Biochemist: Which surface does this nanobody cover? The target is a DUF2528 family protein from Gilliamella, and the sequence may be just one domain of it.

Target sequence: MSKKTYELNWYGSFFITIQLDHEKDIEQIFKEMNEYWGGCEDRLRKYNDNITYVGLKLIAERAFYLIVQDLTSVEELRSKIKDEEGFWDIDEKQGIKIIDYYWSGLDDFGITITEVGND

Starting nanobody: QVQLQESGGGLVQAGGSLRLSCTASGRTLSISAMGWFRQAPGKEREFVATVGWGRDYTDYADSVKGRFTISRDNAKNTVYLQMNSLKPEDTAVYYCAASEIGGVTDEGYYLYWGQGTQVTVSS

Co-folded model of the target and the binder:
């Protein structure tokens, strides 16, 4: 099978697993998604001009946004992400499937307090 | 910015063993995988092994399965490559690499690279 699974880890607190079917034209989908939003050339440069890397990072970031907004099941996340502008083709039938995620919650973001000067 | 430093290379006779180490420093919190690639003279760099940061997983190139073992020590931000039953065709510069994406074997997913350590296996 041409399907490969990728895991993204964000600060040890958020993990998402995404499956890509490389027999589908997933790179074209990621190219169009990246170009829909501003800064597409900067994102490519940041990630070795690897459009698949860019696509995976964009999906993970949007998924996290949706999860923190309204705690949701993986099934609901798969549905909601397709309603997001530029993410319309993030769909199992197109070869892109969110498998699972884990998020330990806001308490793990490590918020710190620093007193700033009064001078 | 992630800095990777390899160690443990050297000269060894065929059938022998070596253990490579790679220590990560700097902004390491986003690292999801660390692994090893190698480049023999006149050849393209190839994948050797990778180990996951968040979930325990490992993957190996077919040419080293059963002979090499990758492991990690999260407390030290260090990965190891135990290389057993070494063959002359294992002679290469071995590079440590790190990715923010786990489950990847293509070098294009690895953003951070060490300078490499030479492994020479004599017959």

Structural biologist: The modelled site spans strands near the target's N-terminus, a helical region and adjoining loops. Every structure and binding outcome here is computed, not measured. Numbering runs sequentially along each chain, without an antibody scheme.

Biochemist: Call the best design so far the template, and make each mutant from it. Would you expect S32L+Y109E to help the nanobody engage the target?

Structural biologist: No, it should hinder engagement. These edits put a greasy side chain in CDR1 and an acid in CDR3. Neither the start nor the mutant docks convincingly, so contacts offer no explanation.

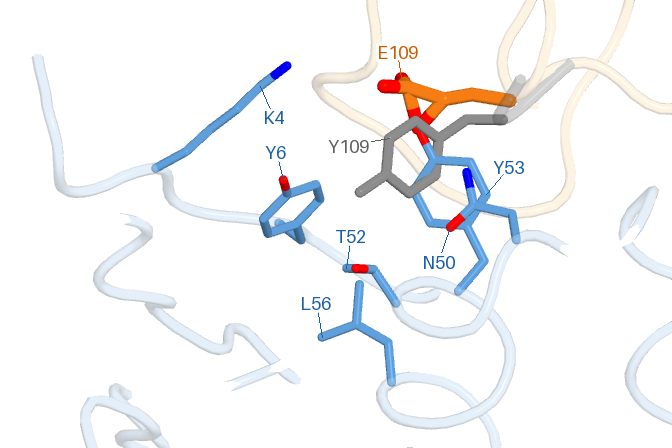
Y109E near target Y6, N50, T52 and Y53, with the old side chain gray, the new one orange and target residues blue. Here and below, any dashes link polar atoms that lie close in one sampled model; a bond that most other predictions lack is treated as absent in the text.

Biochemist: Would one expect Y109F to bind less well than the template?

Structural biologist: No, better binding is predicted, and it becomes the template. A credible pose appears, with the binder's F109 against target Y6, N50, T52 and Y53. Only a hydroxyl is removed, so this spot probably suits a ring without a polar tip.

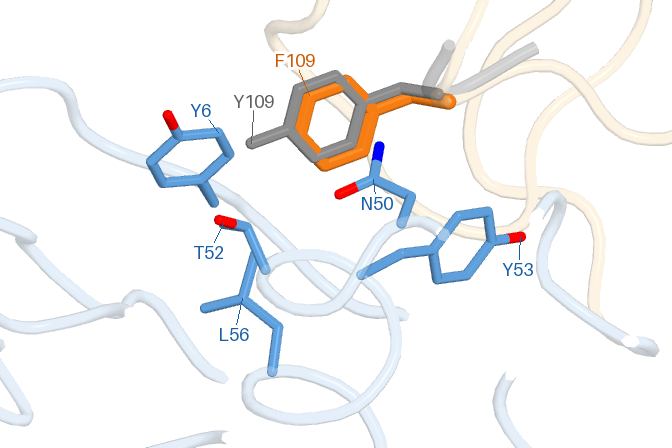
Y109F with target Y6, N50, T52 and Y53.

Biochemist: Is L29I+F109Y predicted to be a tighter or a looser binder?

Structural biologist: Far looser, by prediction. In the template, CDR1's L29 rests on target Y11 and F109 sits in its patch, whereas the mutant has no reliable pose. Restoring the hydroxyl is the likelier cause, though the isoleucine may contribute.

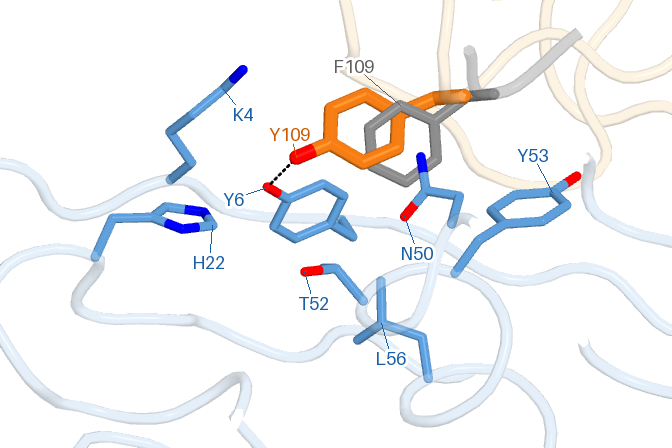
F109Y with target Y6, N50, T52 and Y53.

Biochemist: Would you expect E100G to help?

Structural biologist: No, it should hinder engagement severely. E100, in CDR3, forms a salt bridge with target K57 and a backbone hydrogen bond to target Y53. Glycine removes the charge and may loosen the loop, and the docking becomes uncertain.

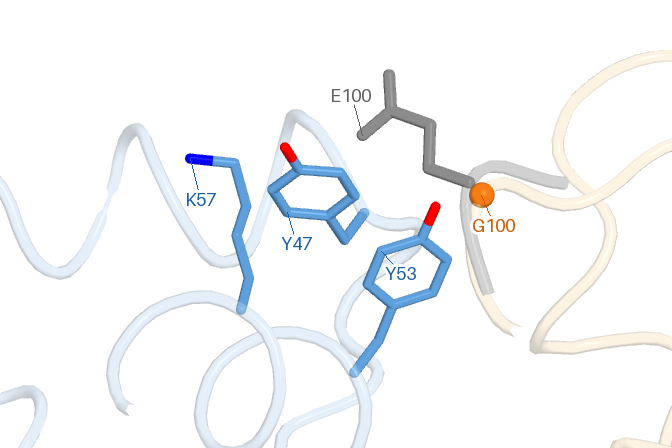
E100G with target Y47, Y53 and K57.

Biochemist: Is weaker binding predicted for F109L+L111V?

Structural biologist: Yes, much weaker binding is predicted. Both CDR3 side chains shrink, giving up the ring at 109 and shortening the leucine that lies against target Y47, N48 and Y53. No dependable pose remains, and either edit could be responsible.

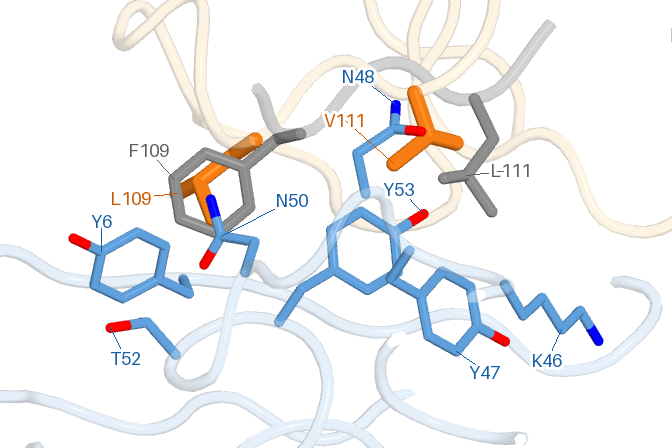
F109L+L111V with target Y6, Y47, N48, N50, T52 and Y53.

Biochemist: Is F109E modelled as tighter or looser than the template?

Structural biologist: It is predicted to be far looser. The ring's packing on target Y6, N50, T52 and Y53 gives way to an unsettled pose. Burying a carboxylate there would presumably cost hydration with no charged partner to compensate.

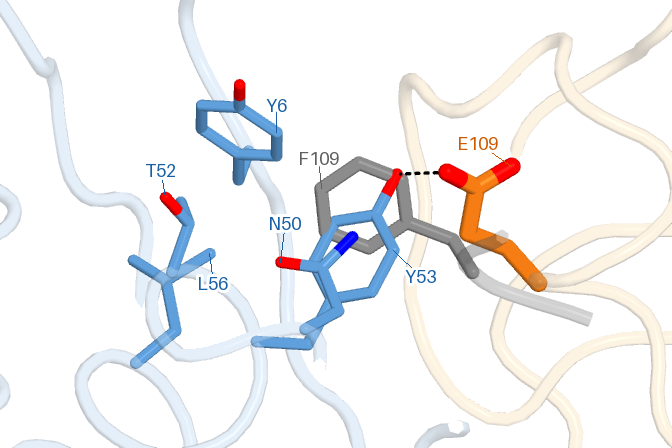
F109E with target Y6, N50, T52 and Y53.

Biochemist: Would you expect G54F+G108S to aid engagement?

Structural biologist: Yes, it should help, and both edits carry forward. In CDR2, G54 only grazes target F15, whereas F54 packs against target N9, G12 and F15. In CDR3, G108 uses its backbone to bond to target N48 and N50. Serine keeps the N48 bond, and both hydrogen-bonds to N50 and packs against it. The binder's S32 also gains a hydrogen bond to target N9. Both edits plausibly fill empty space, but their shares can't be separated.

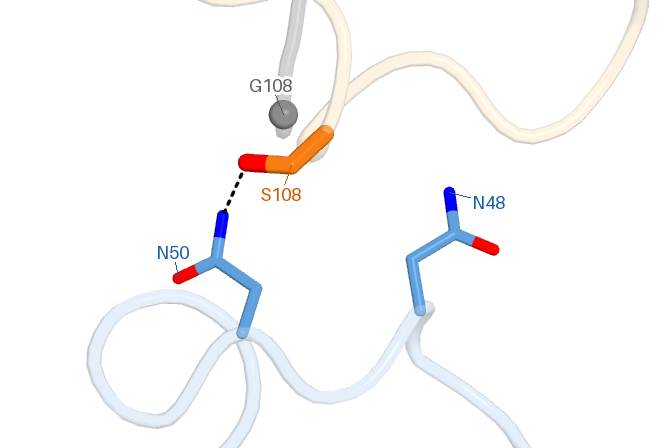
G108S with target N48 and N50.

Biochemist: Would one expect S108H+F109V to bind less well?

Structural biologist: Yes, far weaker binding is expected. The template grips target N48 and N50 through S108, and target N50, T52 and Y53 through F109. With a bulkier residue at 108 and a smaller one at 109, the model finds no convincing placement.

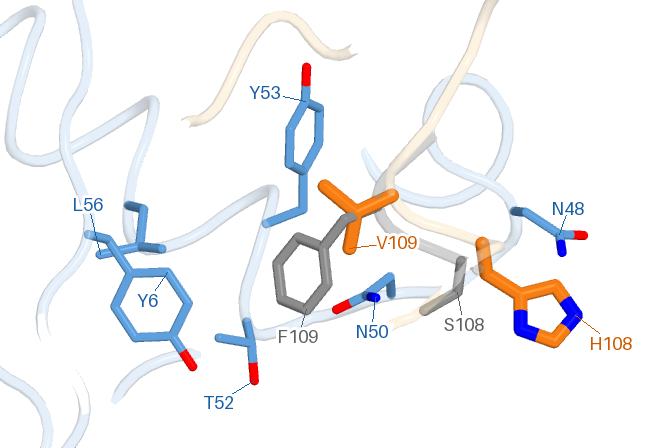
S108H+F109V with target N48, N50, T52 and Y53.

Biochemist: On this template, is E100G expected to be tighter or looser?

Structural biologist: Looser in the prediction, though less drastically than before. The salt bridge to target K57 goes, while the glycine backbone bonds to target Y53. Perhaps the added contacts at binder positions 54 and 108 now hold the pose together.

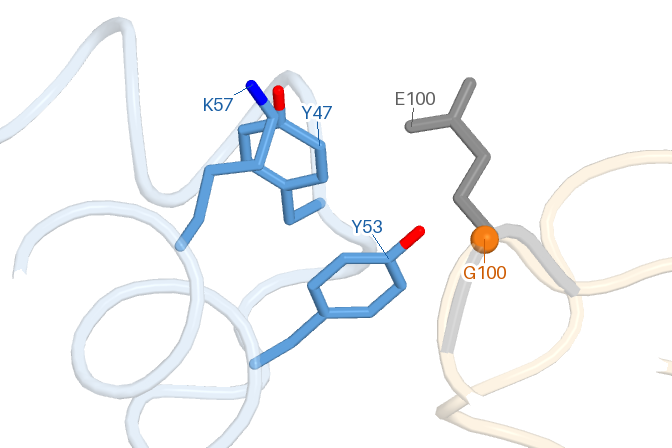
E100G with target Y47, Y53 and K57.

Biochemist: Would you expect S32T+E100Q to help?

Structural biologist: No, it should hinder engagement. T32 keeps serine's hydrogen bond to target N9 and adds packing on target E7. Q100 still reaches target K57, but with a neutral hydrogen bond replacing the salt bridge. Lost charge would fit the glycine results, although threonine's effect isn't isolated.

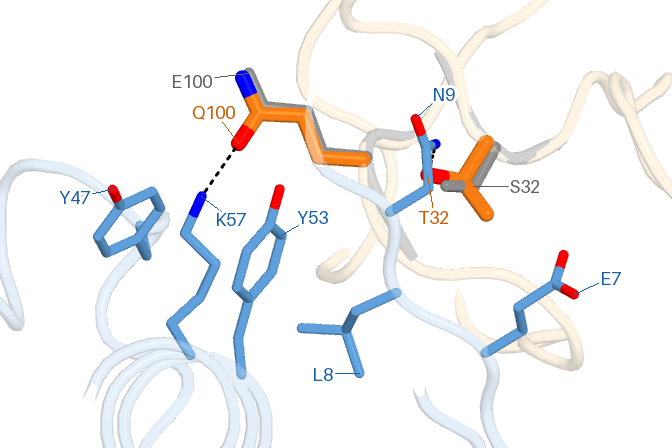
S32T+E100Q with target E7, N9, Y53 and K57.

Biochemist: Should we expect G26R+L111V to bind less well than the template?

Structural biologist: Yes, weaker binding is predicted. CDR1 position 26 has no lasting target contact as either residue. V111 touches target Y47 and Y53 just as leucine does, and the binder's S32 even gains a bond to the backbone of target N9. The contacts don't account for the drop.

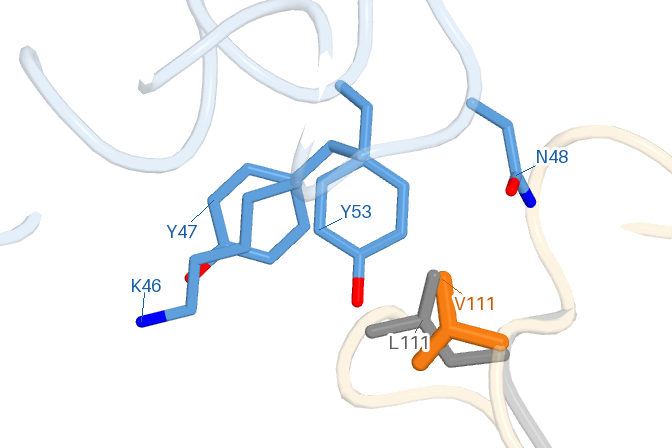
L111V with target Y47, N48 and Y53.

Biochemist: Is M34I+R55H predicted to make a tighter or a looser binder?

Structural biologist: A tighter one, as modelled, so this is the new template. CDR1 position 34 makes no steady contact with the target either way. In CDR2, R55 packs on target E7 and forms a salt bridge with it, while H55 hydrogen-bonds to E7 and leans on target F15. A compact ring may suit that mixed polar and aromatic surface, though I34 could be helping from within the nanobody.

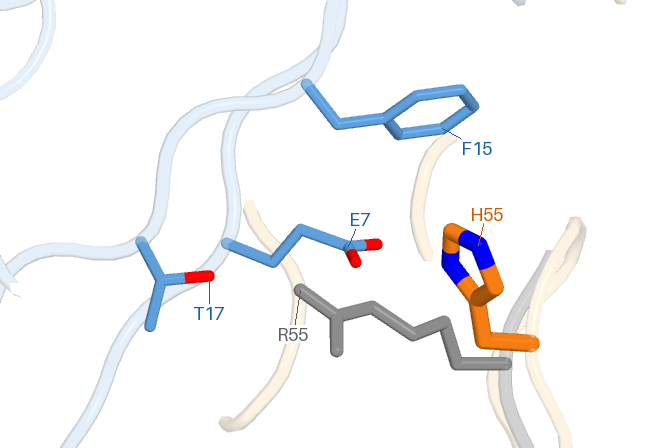
R55H with target E7, F15 and T17.

Biochemist: Would you expect G102N+D106E to improve engagement?

Structural biologist: Yes, it should help, and both CDR3 edits stay. G102 already pairs backbone to backbone with target E7, on a strand. Asparagine preserves that pairing and adds a hydrogen bond and packing with E7, which the binder's H55 now packs against too. Position 106 makes no persistent contact before or after, so N102 is the likelier contributor, though it isn't tested alone.

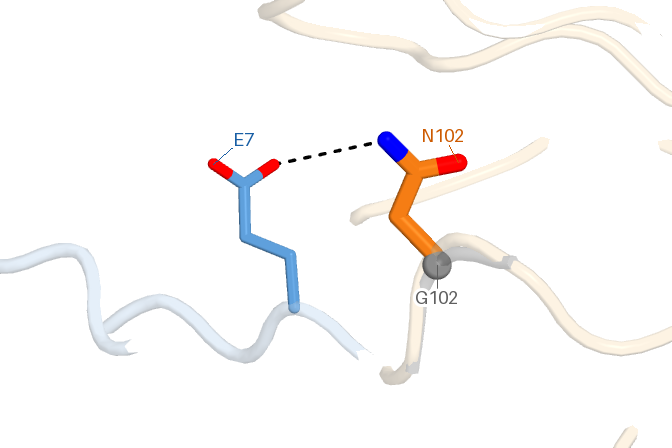
G102N with target E7.

Biochemist: Is weaker binding expected with S108Y?

Structural biologist: Yes, weaker binding is predicted. Tyrosine retains the backbone bond to target N48 and the packing on target N50, but loses the hydrogen bond to N50. Its hydroxyl probably sits too far out to replace serine's.

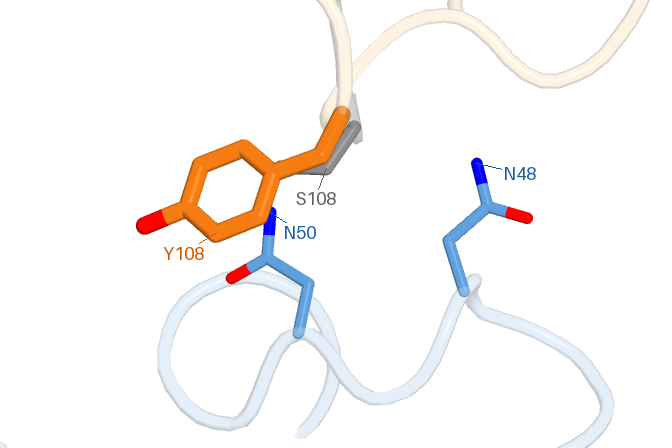
S108Y with target N48 and N50.

Biochemist: Is F109L by itself predicted to be tighter or looser?

Structural biologist: Far looser, the model says. Leucine still meets target N50 and Y53 but loses target T52. Being hydrophobic seems insufficient here, and the broad, flat ring probably fills the site better.

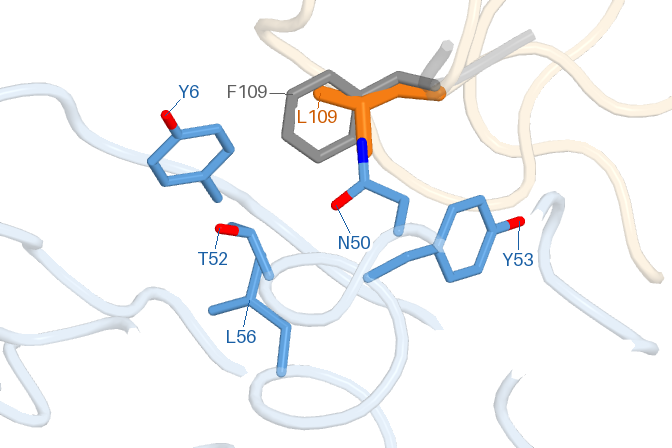
F109L with target N50, T52 and Y53.

Biochemist: Would you expect S108R to help?

Structural biologist: No, it should hinder engagement badly. Like tyrosine, arginine keeps the backbone bond to target N48 and packs on target N50 without hydrogen-bonding to it. Length and charge may add a penalty, but the contacts don't show why it fares so poorly.

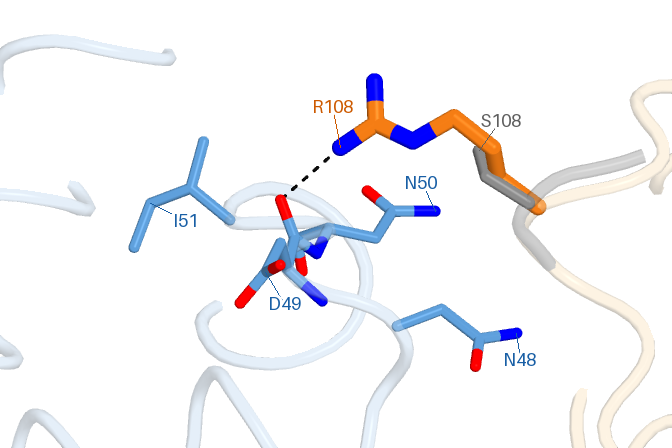
S108R with target N48, D49, N50 and I51.

Biochemist: Should we expect L29A+F109L to bind less well?

Structural biologist: Yes, much weaker binding is expected. A29 still touches target Y11 and adds a backbone-to-backbone bond with it, and the binder's L111 picks up target N48. However, L109 again loses target T52, and the binder's S108 stops packing on target N50. Since F109L alone is predicted to be very damaging, alanine needn't be at fault.

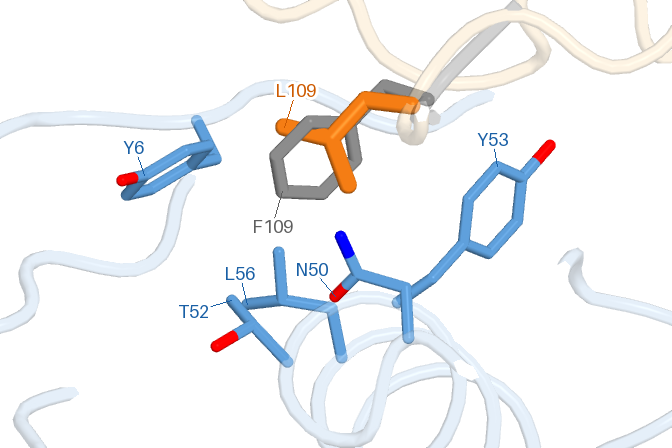
F109L with target N50, T52 and Y53.

Biochemist: Is R27K+F109Y modelled as tighter or looser than the template?

Structural biologist: It is computed to be far looser. CDR1's R27 just brushes target Y11, and lysine has no steady contact. Y109 keeps phenylalanine's partners, target N50, T52 and Y53, while the binder's H55 stops packing on target E7. Those modest changes hardly explain the fall. An unwelcome hydroxyl would fit the earlier tyrosine results, but the lysine may play a part.

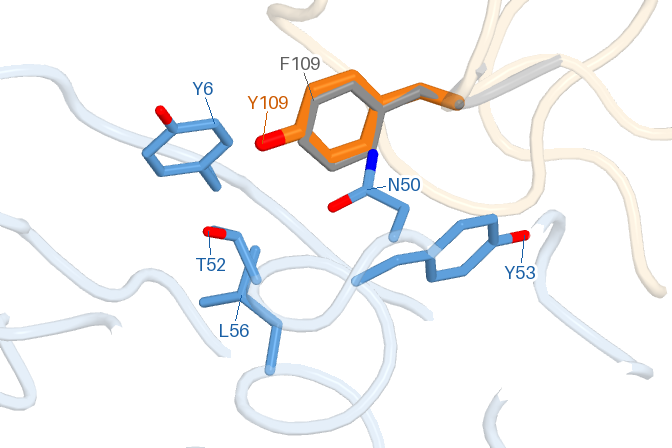
F109Y with target N50, T52 and Y53.

Biochemist: Which design comes out best overall?

Structural biologist: The one carrying M34I+G54F+R55H+G102N+D106E+G108S+Y109F. It is predicted to bind far better than the start, and its interface is modelled with confidence.

Final sequence: QVQLQESGGGLVQAGGSLRLSCTASGRTLSISAIGWFRQAPGKEREFVATVGWFHDYTDYADSVKGRFTISRDNAKNTVYLQMNSLKPEDTAVYYCAASEINGVTEESFYLYWGQGTQVTVSS

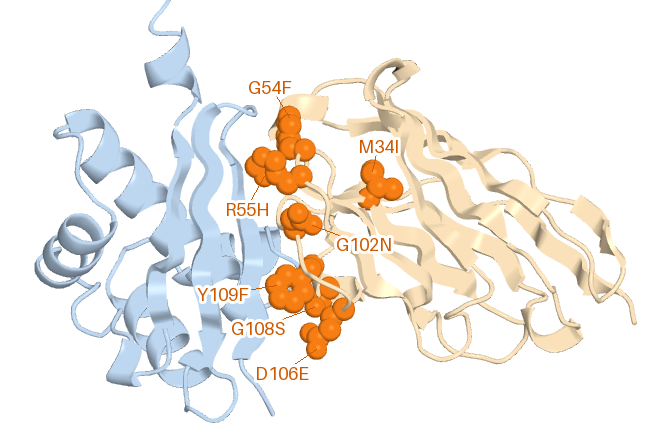
The whole final complex, with the target pale blue, the binder pale orange and side chains that differ from the start as orange spheres.

Biochemist: So what does this target want from a binder?

Structural biologist: The predictions favor a CDR3 that bridges the strand and helical surfaces. Phenylalanine at binder position 109, against target N50, T52 and Y53, is the clearest preference. Beside it, they favor a small serine at 108 that bonds to target N50, and a glutamate at 100 paired with target K57. The binder's L111 covers target Y47 and Y53, I101 packs among target Y6, L8, Y53 and L56, and V104 rests on target Y6. The backbones of S108 and Y110 hold target N48. Positions 101, 104 and 110 are never varied, so their preferences remain open.

On the strand side, the favored design has an aromatic F54 over target F15, with polar H55 and N102 around target E7, though each arrives with another edit. In CDR1, L29 lies on target Y11, while S32 and the I31 backbone bond to target N9.

The predictions argue against tyrosine, aliphatic residues or an acid at binder position 109, bulky side chains at 108, and removing the negative charge at 100.